Binding a Hyphomicrobiales toxin with an antibody Fv

The target is a toxin from Hyphomicrobiales, or possibly one domain of it. The site is mostly helical, with a short strand alongside, and mixes charged and nonpolar side chains.

Target sequence: MALRLTRQAEQDLDDIYVDSAGQFGLRQAAHYGDSLDACLNLLATHPFMARERTELTGSVRVHAHGSHLVVYEIERGDVVVLRVLHQRCDWEGMI

Starting Fv: VH: EVQLQQSGPELVKPGASVKVSCKASGYTLGFFRTYWVKQNHGESLEWIAYISPLTGSIFYNQKFQGKATVTLDKSSSTAFMHLNSLTSEDSAVYYCARGTRSLIFWGQGTLVTVSA VL: QAVVTQESALTTSPGETVTLTCRSSTGAITTDNYPNWVQEKPDHLFSGLIGVNNKRLPGVPARFSGSLTGDKAVLTITGAQTEDEAIYFCALRYDDSWVFGGGTKLTVL

Predicted structure:
């Protein structure tokens, strides 16, 4: 299965790194970024590990990693990451 | 701390090929693209290509299609750019940079000199 | 092919506010162009200053800020310092391609 990111998801990842570096320093931001990369690769190999959220628009799947939620769908066998959002924000309104 | 270490300077003859490396050390940030940039003698910059490790996508500046080939070894966190059929117009400093859509980290540059 | 235009040179003094501009031949610069600002100091030392959405990149002093004003991208240095003497490039995205401006040489006297 291939891993794809929407333009919003790519922006979310860039924002997470830059914001984390400002708040916690470069070392911590890089460490968290590498753990998030590992998480995305894990989802690509196990796309069904998070349940489908039929109560949400678009039948998306949501996987928690650290302070963030990876919002994704499965499209023709590919994992498509839609957003990577902070779990304390109004993330349901942002999908 | 993320550091980008590029391979050393190259002095080569016209018609030769070179392979420039760019190794990320510390944390790799595997979802970051690697961009390749040429700095000409007049200090102007040209984007050559980028490679995305998450999607596997590679995009070239049309000017460098056929001239440059970029690859990535994820296991060693090293990106490569191969330049073929070198001429004196290829003499420049070549940089790698990393980021998703921001050019966050830059390598130290690799001087390539093509001389008869 | 798109052309990205910057002032070739600007001179300022320590403590002054200076603005550098970046223009696209294709029209107004938008957030979809992902305007980036990059600093080149002597001995080919490149560092990112401003990234997508005008975000200041890690380790960049607060005196640097980016904005979109009218049709152009702008880098502002509020209270320039002597170590800010450098060449500043903007980079714009056009779909999957990137184009750099010609760079602005900033002199701080």
């Amino acid at each position: 299965m291939a891993l794809r990111l929407t333009r919003q998801a790519e922006q979310d990842l860039d924002d997470i790194y830059v914001d984390s570096a400002g708040q916690f320093g470069l070392r911590q931001a890089a460490h968290y970024g590498d753990s998030l990369d590992a998480c995305l690769n894990l989802l690509a190999t196990h796309p069904f590990m998070a349940r489908e959220r039929t109560e949400l628009t678009g039948s998306v799947r949501v996987h928690a990693h650290g302070s963030h939620l990876v919002v994704y769908e499965i499209e023709r066998g590919d994992v498509v990451v839609l957003r990577v959002l902070h779990q304390r924000c109004d993330w349901e309104g942002m999908i | 701390e993320v550091q980008l270490q590029q391979s050393g300077p190259e002095l080569v003859k016209p018609g030769a090929s070179v392979k420039v490396s760019c190794k990320a050390s510390g944390y790799t940030l595997g979802f970051f693209r690697t961009y390749w940039v040429k700095q000409n003698h007049g200090e102007s910059l040209e984007w050559i290509a980028y490679i995305s490790p998450l999607t596997g996508s590679i995009f070239y500046n049309q000017k460098f299609q056929g001239k440059a080939t970029v690859t990535l070894d994820k296991s060693s966190s090293t990106a490569f750019m191969h330049l073929n059929s070198l001429t004196s117009e290829d003499s420049a400093v070549y940089y790698c940079a990393r980021g998703t859509r921001s050019l966050i980290f830059w390598g130290q540059g690799t001087l390539v000199t093509v001389s008869a | 092919q798109a052309v990205v235009t910057q002032e070739s040179a600007l001179t300022t003094s320590p403590g002054e506010t200076v603005t550098l501009t970046c223009r696209s031949s294709t029209g107004a610069i938008t957030t979809d162009n992902y305007p980036n600002w990059v600093q080149e100091k002597p001995d080919h030392l490149f560092s990112g200053l401003i990234g997508v959405n005008n975000k200041r990149l890690p380790g960049v002093p607060a005196r640097f800020s980016g904005s979109l004003t009218g049709d152009k991208a702008v880098l502002t240095i509020t209270g320039a310092q002597t170590e800010d003497e450098a060449i500043y490039f903007c980079a714009l995205r056009y779909d999957d391609s990137w184009v750099f401006g010609g760079g602005t040489k900033l002199t701080v006297l």

All structures and binding effects here are computed, not measured, and may be mistaken. Numbering is sequential along each chain and follows no antibody scheme. Binder residues carry the label VH or VL; all others belong to the target. Each trial modifies the running best, initially the starting Fv.

Trial 1. VH T28V alters a CDR-H1 threonine whose backbone hydrogen-bonds to target D34. All told, the variant is predicted to bind more strongly, and it becomes the running best. Valine keeps that bond, while VH G30 gains a backbone bond to D37 and VH T100 engages E10. Valine adds no contact itself, so the benefit may come from how the loops settle.

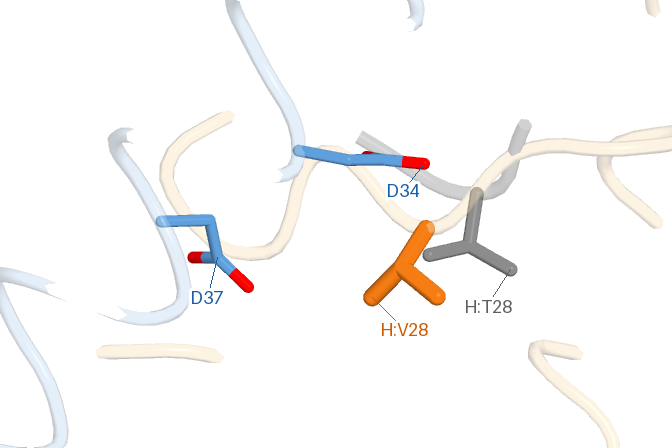
VH T28V beside target D34 and D37, with the old side chain gray, the new one orange and target residues blue. Here and below, any dashes link polar atoms that lie close in one sampled model; the discussion ignores those that don't recur across predictions.

Trial 2. VH F32Y/T100L replaces a phenylalanine lying against Y17 and a threonine that hydrogen-bonds to E10 and D14. According to the prediction, the pair makes the binder better at holding the target, and both are carried forward. Tyrosine bonds to D14, and leucine meets L5, E10 and L13 while retaining the backbone bond to D14. An added hydroxyl and more nonpolar contact could each help, but their shares cannot be separated.

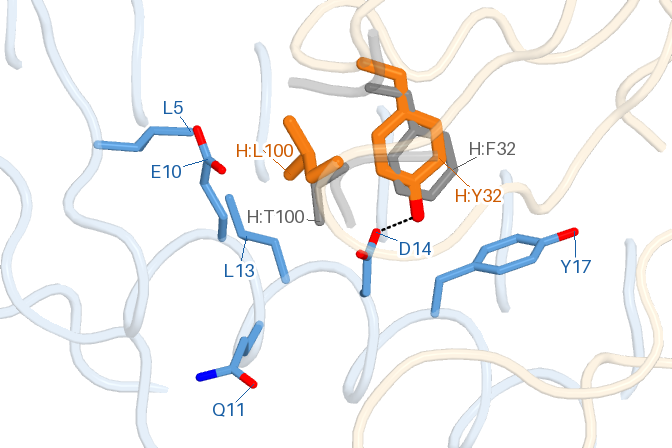
VH F32Y/T100L with target L5, E10, Q11, L13, D14 and Y17.

Trial 3. VH S102L accompanies VL K55R/R56Y. The serine's backbone bonds to D14; the lysine pairs with D15 and D19 and touches V18, which the arginine only grazes. The set may render the binder less potent than the running best, the modelling suggests. The backbone bond and salt bridges survive, but VL R55 leaves V18 and VH Y32 loses its bond to D14, perhaps because leucine crowds that aspartate.

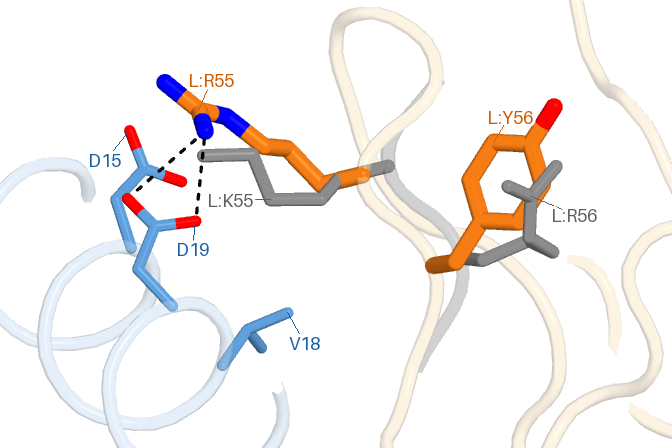
VL K55R/R56Y with target D15, V18 and D19.

Trial 4. VH F31H/L54G/I104K alters a phenylalanine resting on L13, L36 and D37, a leucine on L3 and L5, and an isoleucine on Y17. The computed verdict is a large loss. No reliable bound arrangement emerges. Giving up nonpolar packing in all three heavy-chain loops is a plausible cause.

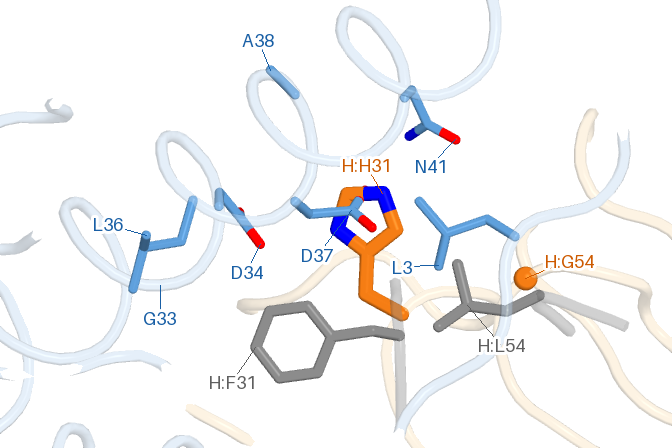
VH F31H/L54G overlaid on the earlier design's pose, with target L3, G33, D34, L36, D37, A38 and N41.

Trial 5. Consider VH R101Y, at a CDR-H3 arginine that forms a salt bridge with E10 but sits near the like charge of R7. In the prediction it tends to leave binding alone, and it is not kept. Tyrosine lies against R7 and hydrogen-bonds to E10, while VH Y32 and VH L100 lose their bonds to D14. Relief from repulsion may roughly offset the lost salt bridge and bonds.

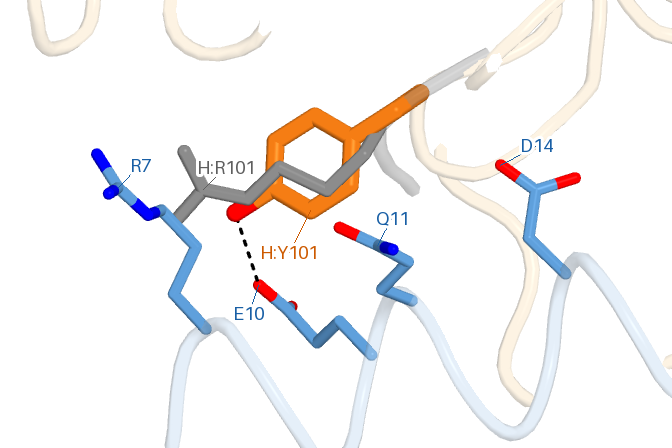
VH R101Y with target R7, E10, Q11 and D14.

Trial 6. VH Y27M/F31L/T55V replaces the tyrosine spanning R27, A30, H31 and D34, the phenylalanine on L13, L36 and D37, and a threonine touching R4. Against the target, the variant is predicted to perform far worse than the running best. Its placement is uncertain. The new side chains are all nonpolar, so hydrophobicity alone seems a poor substitute for the shapes removed.

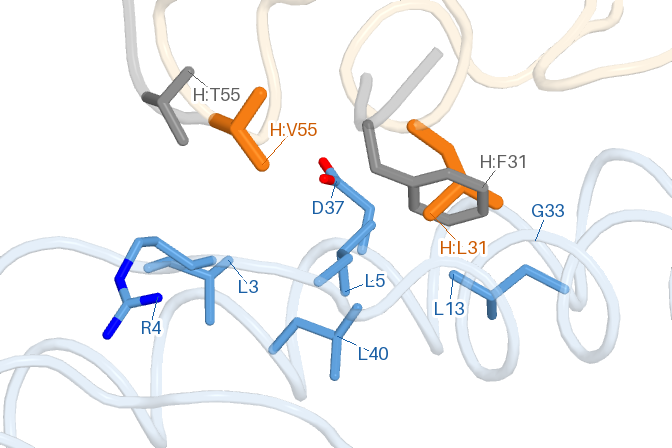
VH F31L/T55V with target L3, R4, L5, L13, G33, D37 and L40.

Trial 7. VH L54I, at the contact with L3 and L5, joins VL R56M/L57W, at positions that just brush V18. All told, the variant is expected to bind far more weakly. Isoleucine adds R4 and tryptophan reaches Y17 and V18, yet VH Y32, VH L100 and VH R101 lose hydrogen bonds to D14. The new packing may shift the Fv away from its favored fit around that aspartate.

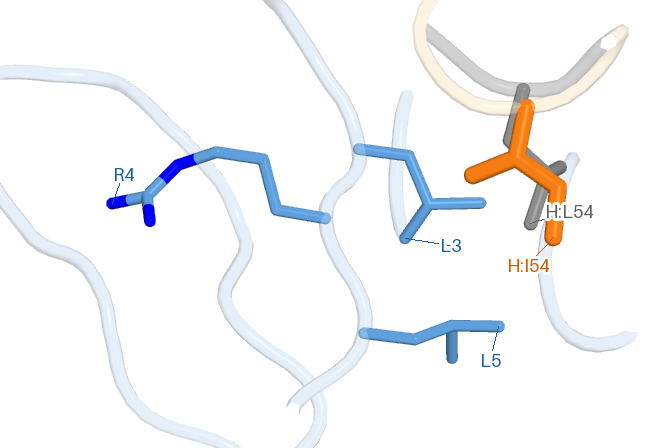
VH L54I with target L3, R4 and L5.

Trial 8. VH L100N replaces the leucine touching L5, E10 and L13. According to the prediction, it makes the binder worse at holding the target. Asparagine keeps E10 and the backbone bond to D14 but leaves both target leucines, and VH Y32 bonds to the L13 backbone instead of D14. With these neighbors, the lost packing apparently goes uncompensated.

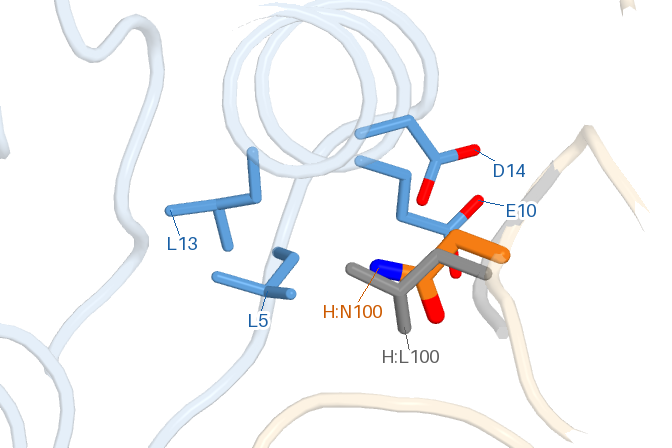
VH L100N with target L5, E10, L13 and D14.

Trial 9. VH G30A/F31D accompanies VL L57I. The glycine skims D34 and D37, the phenylalanine rests on L13, L36 and D37, and the leucine is marginally in touch with V18. By calculation, the set may render the binder much less potent than the running best. No dependable pose results. Aspartate would bring negative charge beside D37 and nonpolar side chains, a likely but unisolated penalty.

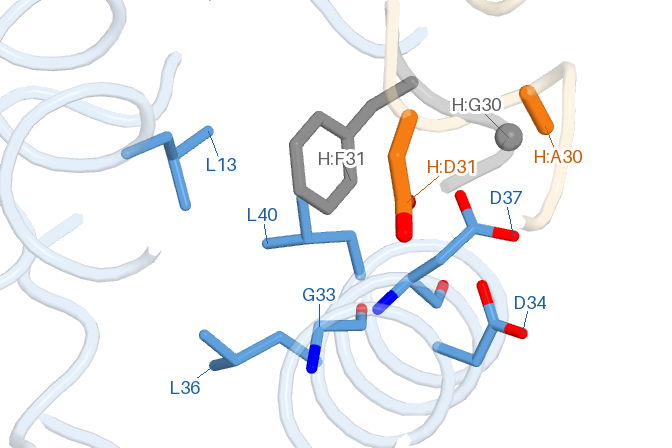
VH G30A/F31D overlaid on the earlier design's pose, with target L13, G33, D34, L36, D37 and L40.

Trial 10. VH Y27N/G30K joins VL P58F. The tyrosine covers R27, A30, H31 and D34, the glycine lies near D34 and D37, and the proline meets Y17, V18, A21 and L26. The predicted verdict is a loss. Asparagine moves to Y17 and L26, lysine touches D34 without a salt bridge, and phenylalanine trades Y17 and V18 for G22. VH V28 and VH L29 lose their backbone bonds to D34, suggesting a displaced CDR-H1.

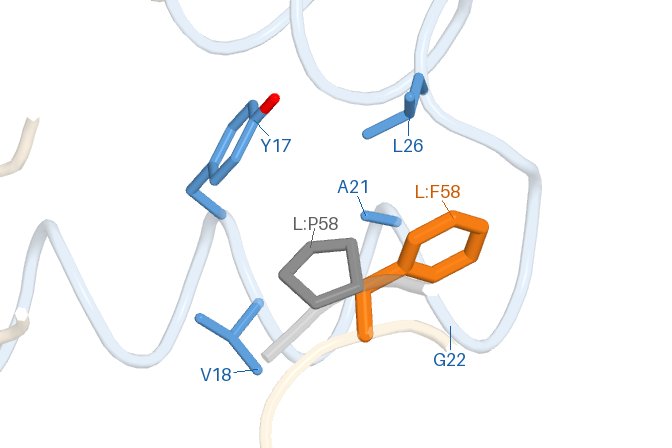
VL P58F with target Y17, V18, A21, G22 and L26.

Trial 11. Consider VH F31M/L54D/S102N, which alters the ring on L13, L36 and D37, the leucine on L3 and L5, and the serine bonded through its backbone to D14. In the modelling it tends to worsen binding greatly. The complex has no trustworthy arrangement. Aspartate is ill suited to target leucines, and every variant lacking VH F31 has ended this way, though always with other replacements present.

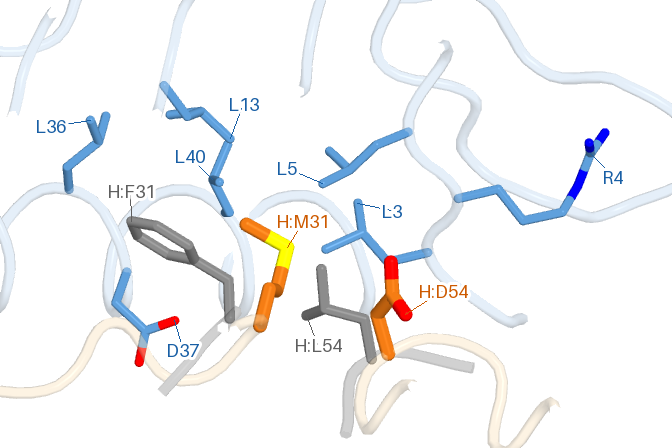
VH F31M/L54D with target L3, R4, L5, L13, L36, D37 and L40.

Trial 12. VH Y27W/G30F/I104V enlarges the tyrosine on R27, A30, H31 and D34 and the glycine near D34 and D37, and shortens the isoleucine on Y17. Against the target, the variant is computed to perform far worse than the running best. Tryptophan reaches Y17 and phenylalanine meets D37 and L40, but valine makes no lasting contact. The backbone bonds to D34 disappear again, possibly because the added bulk pushes CDR-H1 aside.

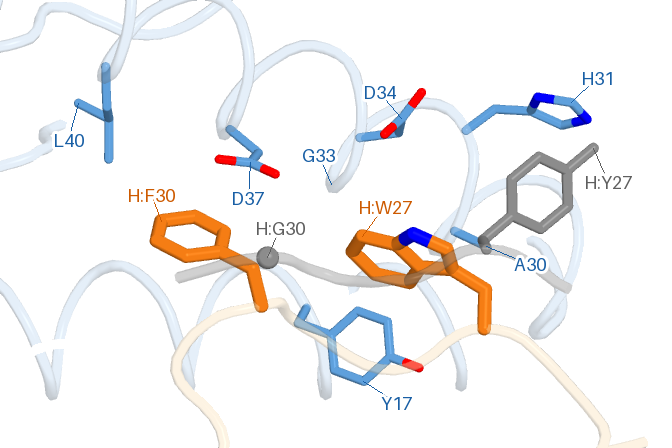
VH Y27W/G30F with target Y17, A30, H31, G33, D34, D37 and L40.

Trial 13. VH Y32D/I104V replaces the tyrosine bonded to D14 and the isoleucine on Y17. All told, the variant is predicted to bind far more weakly. Neither new residue holds a contact, and VH Y27 slips off A30, H31 and D34. Aspartate probably repels D14, while valine seems too short to reach Y17.

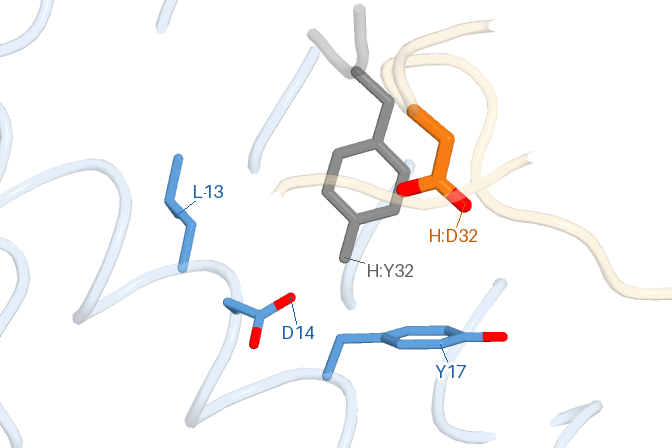
VH Y32D with target L13, D14 and Y17.

Trial 14. VH V28T/L100N/R101Y alters the valine bonded through its backbone to D34, the leucine on L5, E10 and L13, and the arginine between R7 and E10. According to the prediction, the set makes the binder better at holding the target, and it becomes the running best. Threonine adds a side-chain bond to D34, asparagine bonds to the E10 backbone, and tyrosine bonds to E10 without repelling R7. VH Y32 switches from D14 to the L13 backbone. Separately, these replacements looked neutral or unfavorable (the first undoes trial 1), so their benefit appears cooperative.

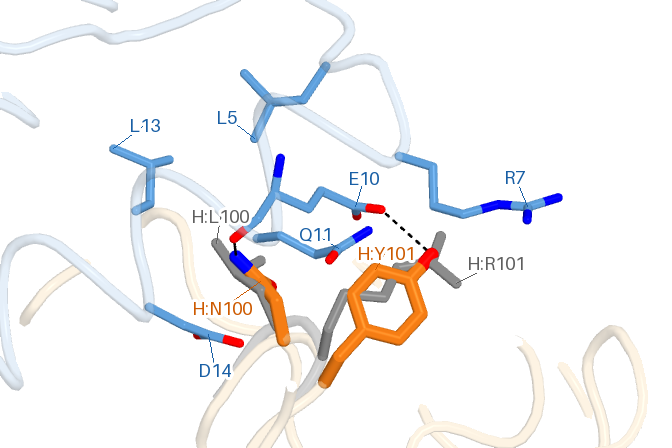
VH L100N/R101Y with target L5, R7, E10, Q11, L13 and D14.

Trial 15. VL K55Y replaces the CDR-L2 lysine paired with D15 and D19. The prediction is that it may render the binder much less potent than the running best. Tyrosine still touches D15, but both salt bridges vanish, as does the side-chain bond from VH T28 to D34. This lone replacement suggests that the acidic pair needs a positive partner.

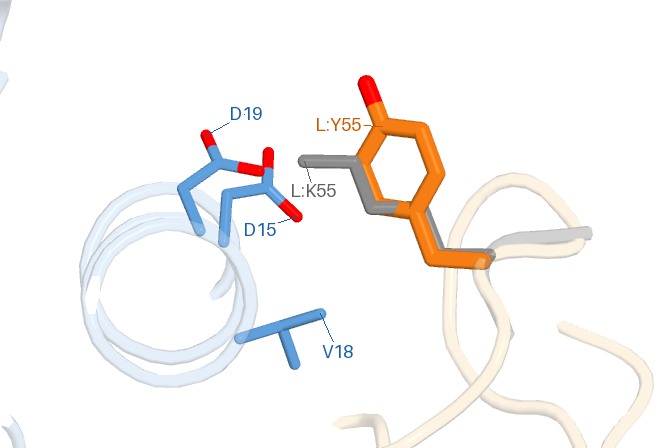
VL K55Y with target D15, V18 and D19.

Trial 16. VH L54S joins VL D32N/V52A. The leucine touches L3 and L5, the aspartate forms a salt bridge with R7, and the valine meets Q11. The computed verdict is neutral, and the running best stands. Serine retains both leucine contacts and asparagine hydrogen-bonds to R7; alanine leaves Q11, but VL N53 bonds to it. These substitute contacts may explain the tolerance.

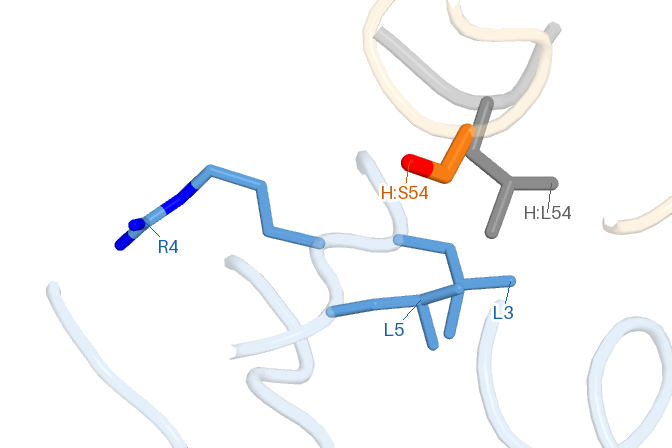
VH L54S with target L3, R4 and L5.

Trial 17. Consider VH L29S with VL N53G/R56K. The leucine fits against Y17, A30, G33 and D34, while the light-chain residues have only glancing contact with Q11, D15 and V18. The set tends to worsen predicted binding. Serine loses that packing and the backbone bond to D34, glycine loses touch, and lysine still just brushes V18. The space vacated by leucine is the likeliest cost.

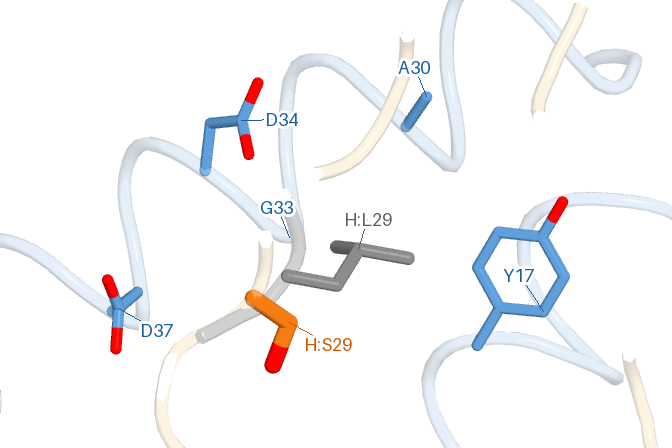
VH L29S with target Y17, A30, G33, D34 and D37.

Trial 18. VL L57G removes a side chain that scarcely reaches V18. Against the target, the variant is expected to perform far worse than the running best. Glycine has no stable contact, and the distant VH L29, VH G30 and VH T55 lose contacts with G33, D37 and R4, respectively. The local contact does not explain so large an effect; leucine may support the shape of CDR-L2.

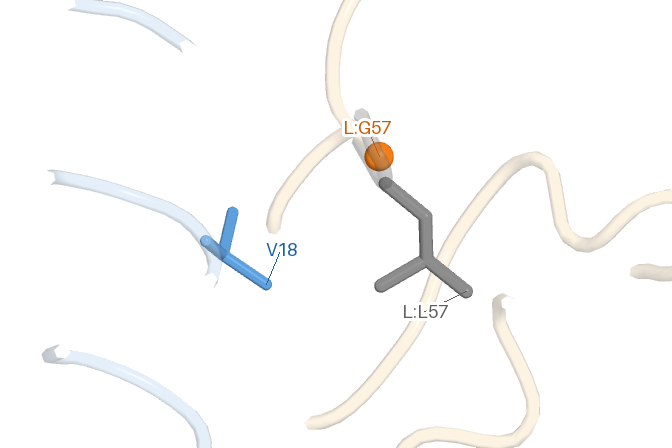
VL L57G with target V18.

The overall best is the design from trial 14, which differs from the start by VH F32Y/T100N/R101Y. It has a confidently modelled interface and is predicted to bind far better than the starting Fv.

Final Fv: VH: EVQLQQSGPELVKPGASVKVSCKASGYTLGFYRTYWVKQNHGESLEWIAYISPLTGSIFYNQKFQGKATVTLDKSSSTAFMHLNSLTSEDSAVYYCARGNYSLIFWGQGTLVTVSA VL: QAVVTQESALTTSPGETVTLTCRSSTGAITTDNYPNWVQEKPDHLFSGLIGVNNKRLPGVPARFSGSLTGDKAVLTITGAQTEDEAIYFCALRYDDSWVFGGGTKLTVL

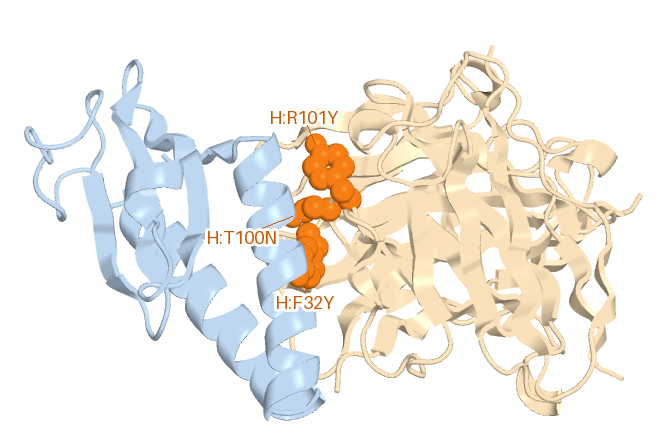
The whole final complex, with the target pale blue, the binder pale orange and side chains that differ from the start as orange spheres.

The predictions favor a CDR-H1 fitted closely to the helical surface, its backbone bonding to D34 and D37. Its preferred side chains are aromatic VH Y27 on A30 and H31, nonpolar VH L29 on Y17 and G33, and aromatic VH F31 on L13 and L36, although none was replaced alone. Around E10 and D14, they favor VH Y32 with the neutral hydrogen-bonding pair VH N100 and VH Y101, backed by CDR-H3 backbone bonds to D14. VH I104 supplies nonpolar reach to Y17.

On the light chain, the clearest computed preferences are positive charge at VL K55, facing D15 and D19, and retention of VL L57 despite its minimal contact. VH L54 and the light-chain contacts with R7 and Q11 appear more adaptable. The predictions argue against acidic side chains facing D14 or D37, extra bulk that dislodges CDR-H1, and new packing gained at the expense of the hydrogen bonds to D14 and D34.